Scientist: The target is a YcxB family protein from Chitinophagaceae: MGEAIEYHFDNDYLLMKGQSFNFELSWNKVYKVTKTKNWILIWQNNQIATPIPRRDIDEELITHLRGTLNGHKVKNNL

The starting nanobody, numbered sequentially along its chain: EVQLLESGGGLVQAGDSLRLSCAASGRNLDNYAVGWFRQAPGKEREFVAAIKLSKGTTYYADSVKGRFTISRDNAKNTVYLQMNSLKPEDTAIYYCAARNPYTTIPFPAASGYYYWGQGTQVTVSS

The predicted pose of the binder on its target:
Amino acid sequence: MGEAIEYHFDNDYLLMKGQSFNFELSWNKVYKVTKTKNWILIWQNNQIATPIPRRDIDEELITHLRGTLNGHKVKNNL
Amino acid sequence: EVQLLESGGGLVQAGDSLRLSCAASGRNLDNYAVGWFRQAPGKEREFVAAIKLSKGTTYYADSVKGRFTISRDNAKNTVYLQMNSLKPEDTAIYYCAARNPYTTIPFPAASGYYYWGQGTQVTVSS
């Protein structure tokens, strides 16, 4: 199992922080965001997604993320 | 750019109550969550309670559930920690801290908090 990744949901970007890295992904570069039973999937294109475990995401965060994605016109089923 | 100032600490007897205050100043304070942490001499800093300022959702350490209540007054930019049924084991410096509420970092994790007050001493004698 790799290092734990922290996800910060800013209004303009997703920040992904690991022990050895920081990476910002602008919402304008996100292809779509989908929700499954156990995951929130952040798609960079039609082939590659970053999975975020749903158990780490409460309903207030989902509501915040939905608003952010809709404001950036990012396709989503949240 | 967010500044936090604790007050309300003191010396009390076991079984007593005490209310701590965390006064916040800065911009966009409703966009934060505020937590209380405590540190006894020779021990690691530990999570006590947290509250999201927007909706008032709360979190508590198991050791304080039922005895401590965190609350907020957004008009005064102040977060409170009501501490009832105090025990000698509650003796510590109590710190308030602020964080972004929209992350996957667990609320008990001190590493998620960017702004810290200077602390207020609570001493509970037997």
């Amino acid at each position: 199992m790799g290092e734990a990744i922290e996800y910060h949901f800013d209004n303009d970007y997703l920040l992904m922080k690991g022990q050895s890295f920081n990476f910002e992904l602008s919402w304008n570069k996100v292809y779509k965001v989908t929700k499954t039973k156990n995951w929130i999937l952040i798609w960079q294109n039609n082939q590659i997604a970053t999975p975020i475990p749903r158990r780490d995401i409460d309903e207030e965060l989902i509501t915040h993320l939905r608003g952010t994605l809709n404001g950036h016109k990012v396709k989503n089923n949240l | 750019e967010v500044q936090l100032l604790e007050s309300g600490g003191g010396l009390v007897q076991a079984g007593d109550s005490l209310r701590l205050s965390c006064a916040a100043s800065g911009r966009n304070l409703d966009n934060y969550a505020v937590g209380w942490f405590r540190q006894a001499p020779g021990k690691e800093r530990e999570f006590v309670a947290a509250i999201k300022l927007s909706k008032g959702t709360t979190y508590y350490a198991d050791s304080v559930k039922g005895r401590f209540t965190i609350s907020r007054d957004n008009a005064k930019n102040t977060v409170y920690l009501q501490m009832n049924s105090l025990k000698p084991e509650d003796t510590a410096i109590y710190y308030c801290a602020a964080r972004n509420p929209y992350t996957t970092i667990p609320f008990p994790a001190a590493s998620g908090y960017y702004y810290w007050g200077q602390g207020t001493q609570v001493t509970v004698s037997s």

Colleague: All structures and binding changes here are computed predictions, not observations.

Scientist: The first variant changes binder tyrosine 59 to leucine, threonine 103 to lysine and tyrosine 114 to leucine. Tyr59 hydrogen-bonds to target Asp58, Thr103 rests against target His8, and Tyr114 grazes that histidine. Keep, cut, or indifferent?

Colleague: Cut; predicted binding worsens sharply. No reliable pose emerges, so the three substitutions can't be judged separately.

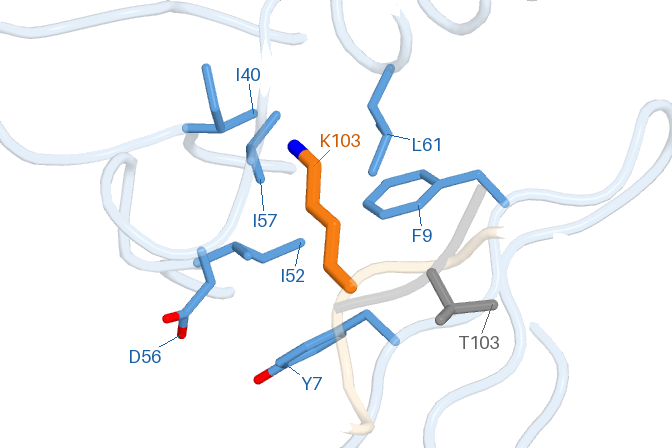
Threonine 103 to lysine, overlaid on the earlier pose near target Tyr7, Phe9 and Leu61, with the old side chain gray, the new orange and target residues blue. Dashes in these pictures mark polar contacts in a single prediction; the text follows the consensus of the predictions, so the two can differ.

Scientist: In CDR2, Lys55 lies against target Glu60. Is the binder worse after changing lysine 55 to tyrosine?

Colleague: No, it is predicted to bind better, and becomes the baseline. Tyr55 also lies against Glu60. The lysine had no salt bridge to lose, and a ring may cover this helix surface better.

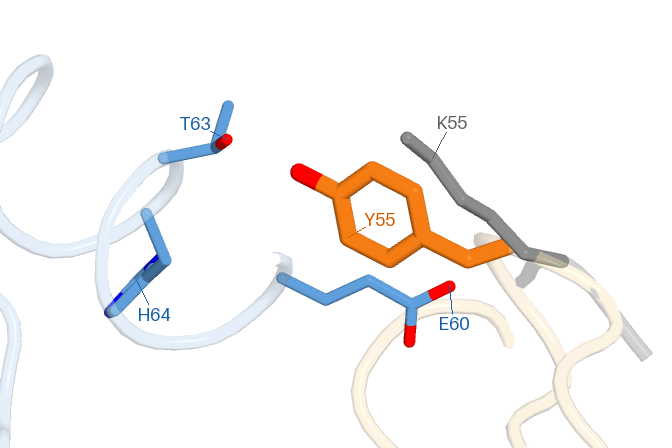
Lysine 55 to tyrosine, beside target Glu60, Thr63 and His64.

Scientist: In CDR3, Thr103 touches target His8, and Tyr114 now hydrogen-bonds to it. What's the likely effect of threonine 103 to asparagine with tyrosine 114 to aspartate?

Colleague: Likely a large loss in binding, with no dependable pose. Both partners of His8 change together, so either could be responsible.

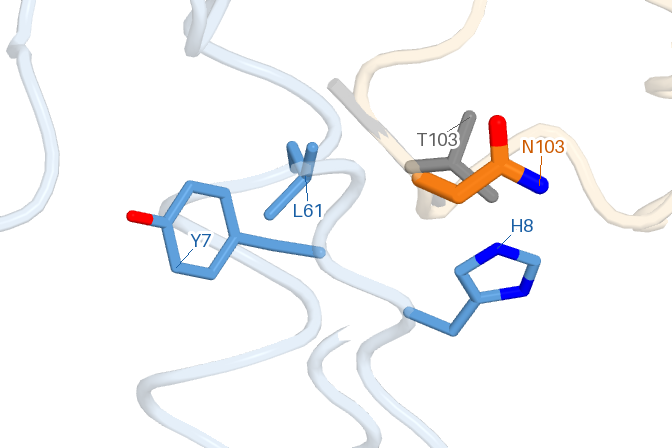
Threonine 103 to asparagine, near target Tyr7, His8 and Leu61.

Scientist: Binder Thr104 pairs backbones with target Tyr7, makes another hydrogen bond to that backbone, and contacts the target's Tyr7 and Asp56. Where does threonine 104 to valine land relative to the baseline?

Colleague: Far below it in the predictions, without a convincing pose. Valine has nearly threonine's shape but no hydroxyl, which suggests the hydroxyl's hydrogen bond helps secure CDR3 against the target strand.

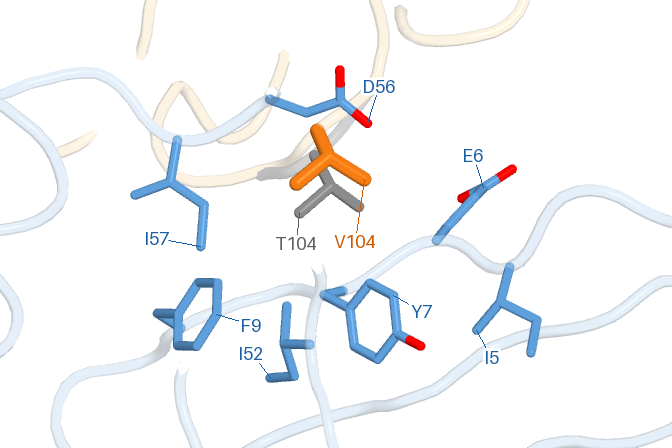
Threonine 104 to valine, near target Tyr7, Phe9 and Asp56.

Scientist: Binder Tyr59 now only brushes target Asp58, while Ile105 leans on target Glu6. Should I prioritize tyrosine 59 to asparagine with isoleucine 105 to arginine?

Colleague: No; predicted binding falls. Arg105 keeps the packing and adds a salt bridge to Glu6, but Asn59 has no stable contact, and binder Lys52 loses its salt bridge to target Glu60. The loss in CDR2 may outweigh the new charge pair.

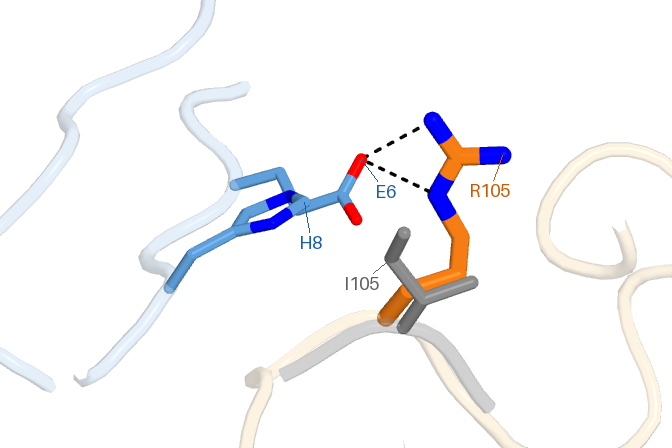
Isoleucine 105 to arginine, beside target Glu6 and His8.

Scientist: Give me a call on threonine 103 to methionine plus threonine 104 to tyrosine. These binder residues sit against the target's His8 and Tyr7, respectively.

Colleague: Cut; modelled binding is much worse, and the pose is uncertain. Both side chains grow and Thr104's hydroxyl no longer sits near the backbone, which could disrupt the strand pairing.

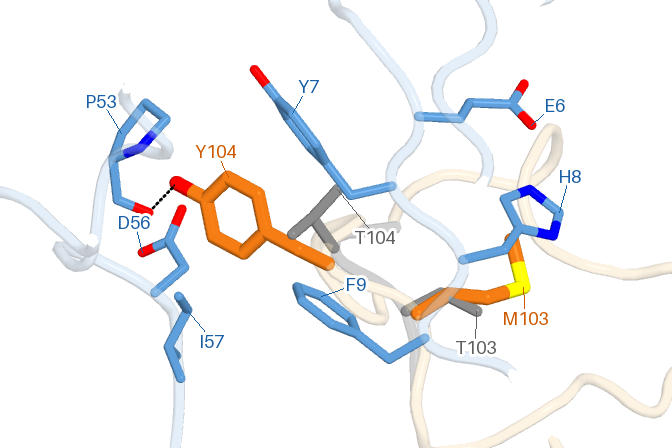
Threonine 103 to methionine and threonine 104 to tyrosine, near target Tyr7, His8 and Asp56.

Scientist: Is the binder worse with tyrosine 59 to lysine and isoleucine 105 to serine? The old residues skim target Asp58 and pack against target Glu6.

Colleague: Yes, it is predicted to bind far worse, with no trustworthy pose. Serine may offer too little surface to Glu6, though Lys59 could equally be the cause.

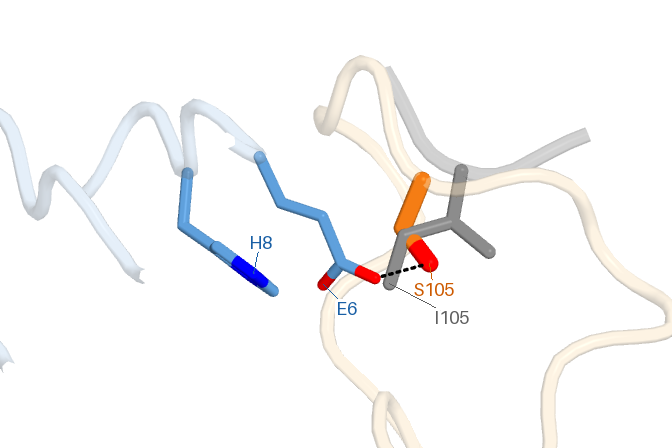
Isoleucine 105 to serine, near target Glu6 and His8.

Scientist: What should I expect from tyrosine 55 to arginine, tyrosine 59 to histidine and threonine 103 to proline? In order, those binder positions meet the target's Glu60, Asp58 (faintly) and His8.

Colleague: Likely a large loss in binding; the prediction settles on no clear pose. Proline could distort the backbone beside Thr104, but the ring at 55 disappears too.

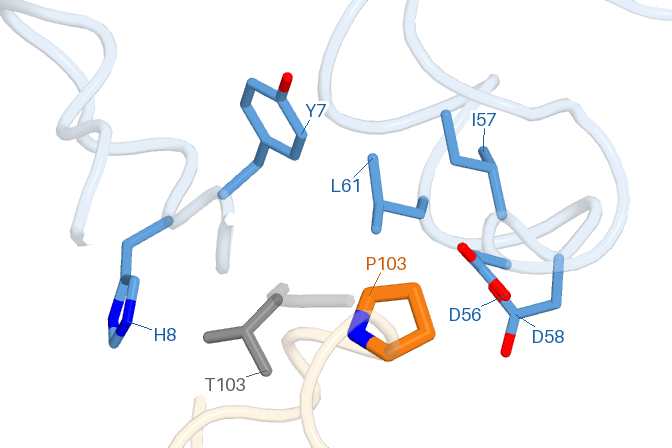
Threonine 103 to proline, overlaid on the earlier pose near target Tyr7, His8 and Leu61.

Scientist: In CDR2, Thr57 hydrogen-bonds to target Glu60. Where does threonine 57 to lysine land?

Colleague: Below the baseline in predicted binding. Lys57 hardly reaches Glu60, although binder Tyr114 gains packing against target His8. A short hydroxyl side chain seems better placed here than a long, flexible one, despite lysine's complementary charge.

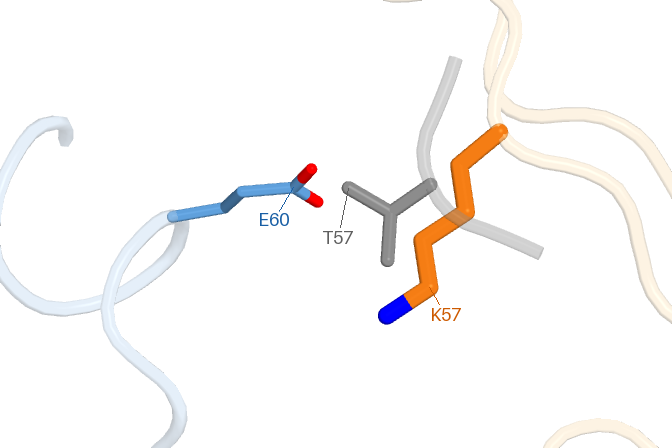
Threonine 57 to lysine, beside target Glu60.

Scientist: Binder Ile105 contacts target Glu6, and Ser111 has no lasting target contact. Should I prioritize isoleucine 105 to valine with serine 111 to arginine?

Colleague: Yes; predicted binding rises, and both enter the baseline. Val105 preserves the packing while Arg111 forms a salt bridge to Glu6. Adding a charge pair without sacrificing a contact plausibly explains the gain, though neither substitution is tested alone.

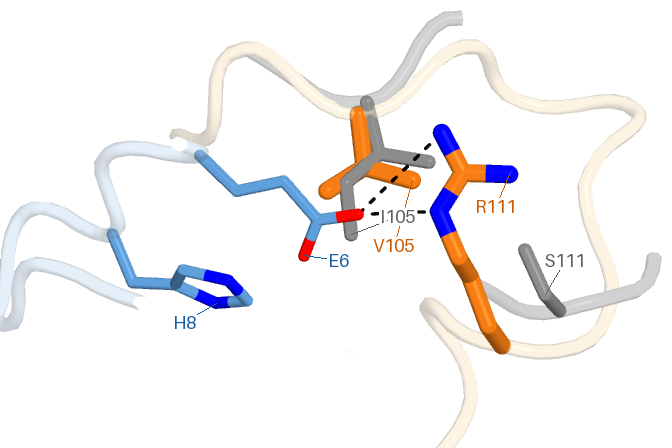
Isoleucine 105 to valine and serine 111 to arginine, near target Glu6 and His8.

Scientist: Binder Thr103 still rests on target His8. Threonine 103 to isoleucine by itself: keep, cut, or indifferent?

Colleague: Cut; computed binding drops steeply, and no credible pose remains. Isoleucine keeps the branching but adds bulk and lacks the hydroxyl. Since every replacement at 103 so far accompanies a large loss, the site seems to need threonine's particular size and polarity.

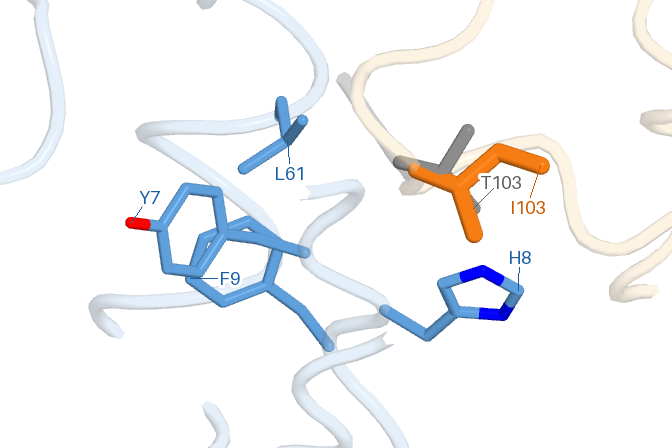
Threonine 103 to isoleucine, near target Tyr7, His8 and Phe9.

Scientist: Is the binder worse after valine 34 to isoleucine in CDR1, with proline 101 to alanine and tyrosine 114 to aspartate in CDR3? Only Tyr114 has a steady contact, its hydrogen bond to target His8.

Colleague: No, it is predicted to bind better, so all three join the baseline. None of the new residues holds a target contact, but binder Asn31 gains a hydrogen bond to target Asn11. The loops may settle differently; the contacts don't reveal which substitution helps. Asp114 is tolerated here, which casts suspicion on Asn103 in the earlier pair.

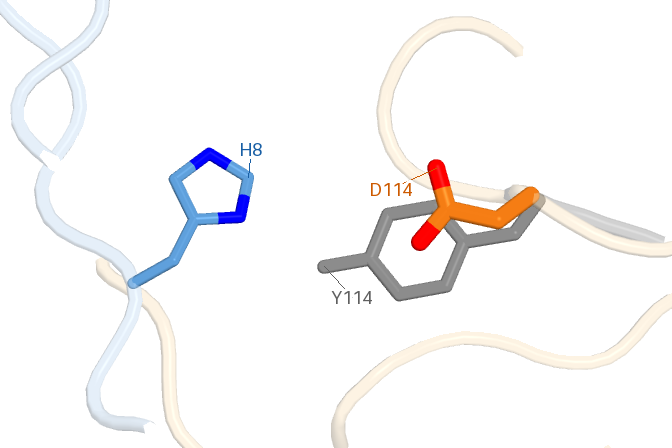
Tyrosine 114 to aspartate, near target His8.

Scientist: Binder Tyr102 pairs backbones with target Phe9 and lies against the helix at the target's Glu60, Leu61 and His64. What's the likely effect of tyrosine 102 to methionine?

Colleague: Likely a large loss in binding. Met102 retains the backbone pairing and touches Leu61 and His64, but loses Glu60. Binder Asn100 also loses its hydrogen bond to Phe9's backbone. The broad ring probably fills the space between strand and helix and steadies the neighboring loop.

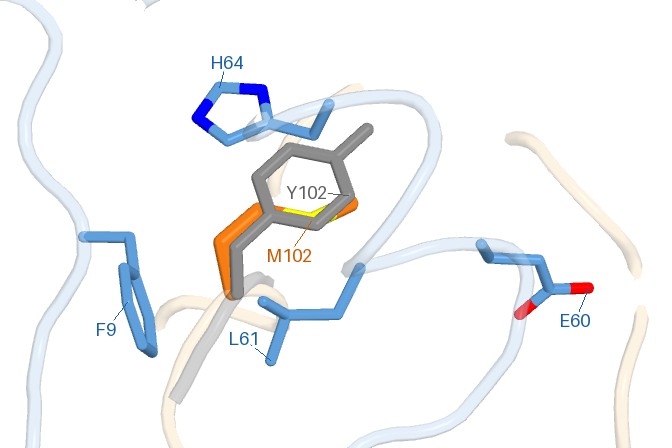
Tyrosine 102 to methionine, among target Phe9, Glu60, Leu61 and His64.

Scientist: Where does a variant with tyrosine 55 to histidine, asparagine 100 to serine and tyrosine 102 to asparagine land? Both binder tyrosines touch target Glu60, Tyr102 has those other strand and helix contacts, and Asn100 bonds to target Phe9's backbone.

Colleague: Far below the baseline, as modelled. His55 still meets Glu60. Asn102 keeps Phe9, Leu61 and His64, even adding a hydrogen bond to His64, but loses Glu60. Ser100 makes no steady contact, and binder Asn31 lets go of target Asn11. This fits a need for the ring at 102, without isolating it.

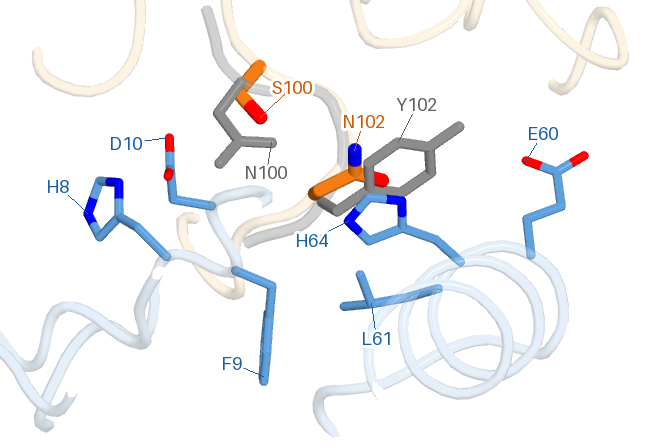
Tyrosine 102 to asparagine and asparagine 100 to serine, near target Phe9, Leu61 and His64.

Scientist: Should I prioritize threonine 57 to glycine, tyrosine 102 to arginine and threonine 103 to isoleucine? The old residues bond to target Glu60, span its strand and helix, and touch its His8, respectively.

Colleague: No; predicted binding falls a long way, leaving no reliable pose. Ile103 alone already does that, so this says little about the other two.

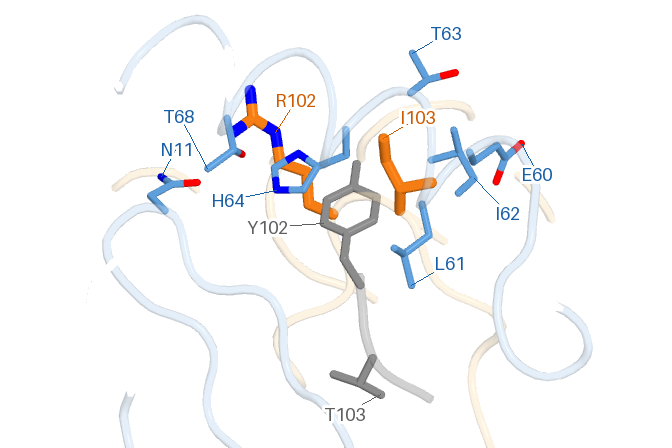
Threonine 103 to isoleucine and tyrosine 102 to arginine, overlaid on the earlier pose near target Glu60, Leu61 and His64.

Scientist: Give me a call on lysine 52 to asparagine, tyrosine 55 to phenylalanine and threonine 57 to serine. Binder Lys52 forms salt bridges with target Asp58 and Glu60, while Tyr55 packs against Glu60 and Thr57 hydrogen-bonds to it.

Colleague: Cut; predicted binding worsens. Ser57 keeps the hydrogen bond, and Phe55 covers Glu60 plus target Thr63, but Asn52 only grazes Glu60. Losing both salt bridges is the likeliest cause, though it isn't isolated.

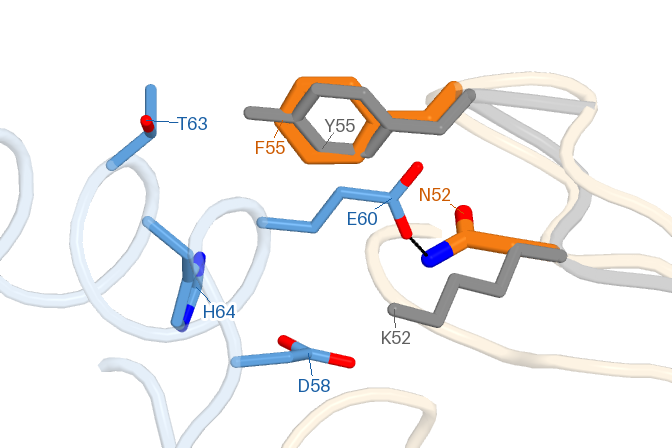
Tyrosine 55 to phenylalanine and lysine 52 to asparagine, near target Asp58, Glu60 and Thr63.

Scientist: Which design is best overall?

Colleague: The one carrying Ile34, Tyr55, Ala101, Val105, Arg111 and Asp114. It is predicted to bind far better than the start, with a confidently modelled interface.

Its sequence is: EVQLLESGGGLVQAGDSLRLSCAASGRNLDNYAIGWFRQAPGKEREFVAAIKLSYGTTYYADSVKGRFTISRDNAKNTVYLQMNSLKPEDTAIYYCAARNAYTTVPFPAARGYDYWGQGTQVTVSS

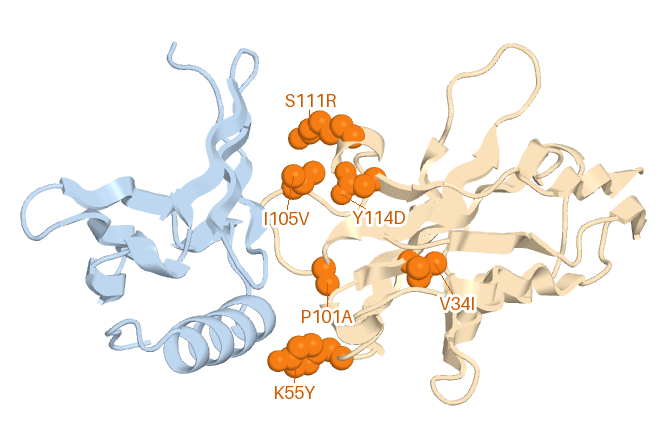
The final complex, with the target pale blue, the binder pale orange and side chains that differ from the start as orange spheres.

Scientist: What does this target want from a binder?

Colleague: The predictions favor a CDR3 that pairs backbones with the target's Tyr7 and Phe9. That stretch prefers tyrosine at binder position 102, reaching the helix, and threonines at 103 and 104. Binder Asn100 and Asn31 add hydrogen bonds to target Phe9 and Asn11.

Around the target's acidic residues, they favor Lys52 bridging Asp58 and Glu60, with a ring at 55 and a short hydroxyl side chain at 57 meeting Glu60. For target Glu6, they favor a branched hydrophobic residue at 105 together with arginine at 111.

They argue against replacing binder residues 102 to 104, even with similar shapes, and against trading an established hydrogen bond for a positive charge merely because an acidic residue is nearby.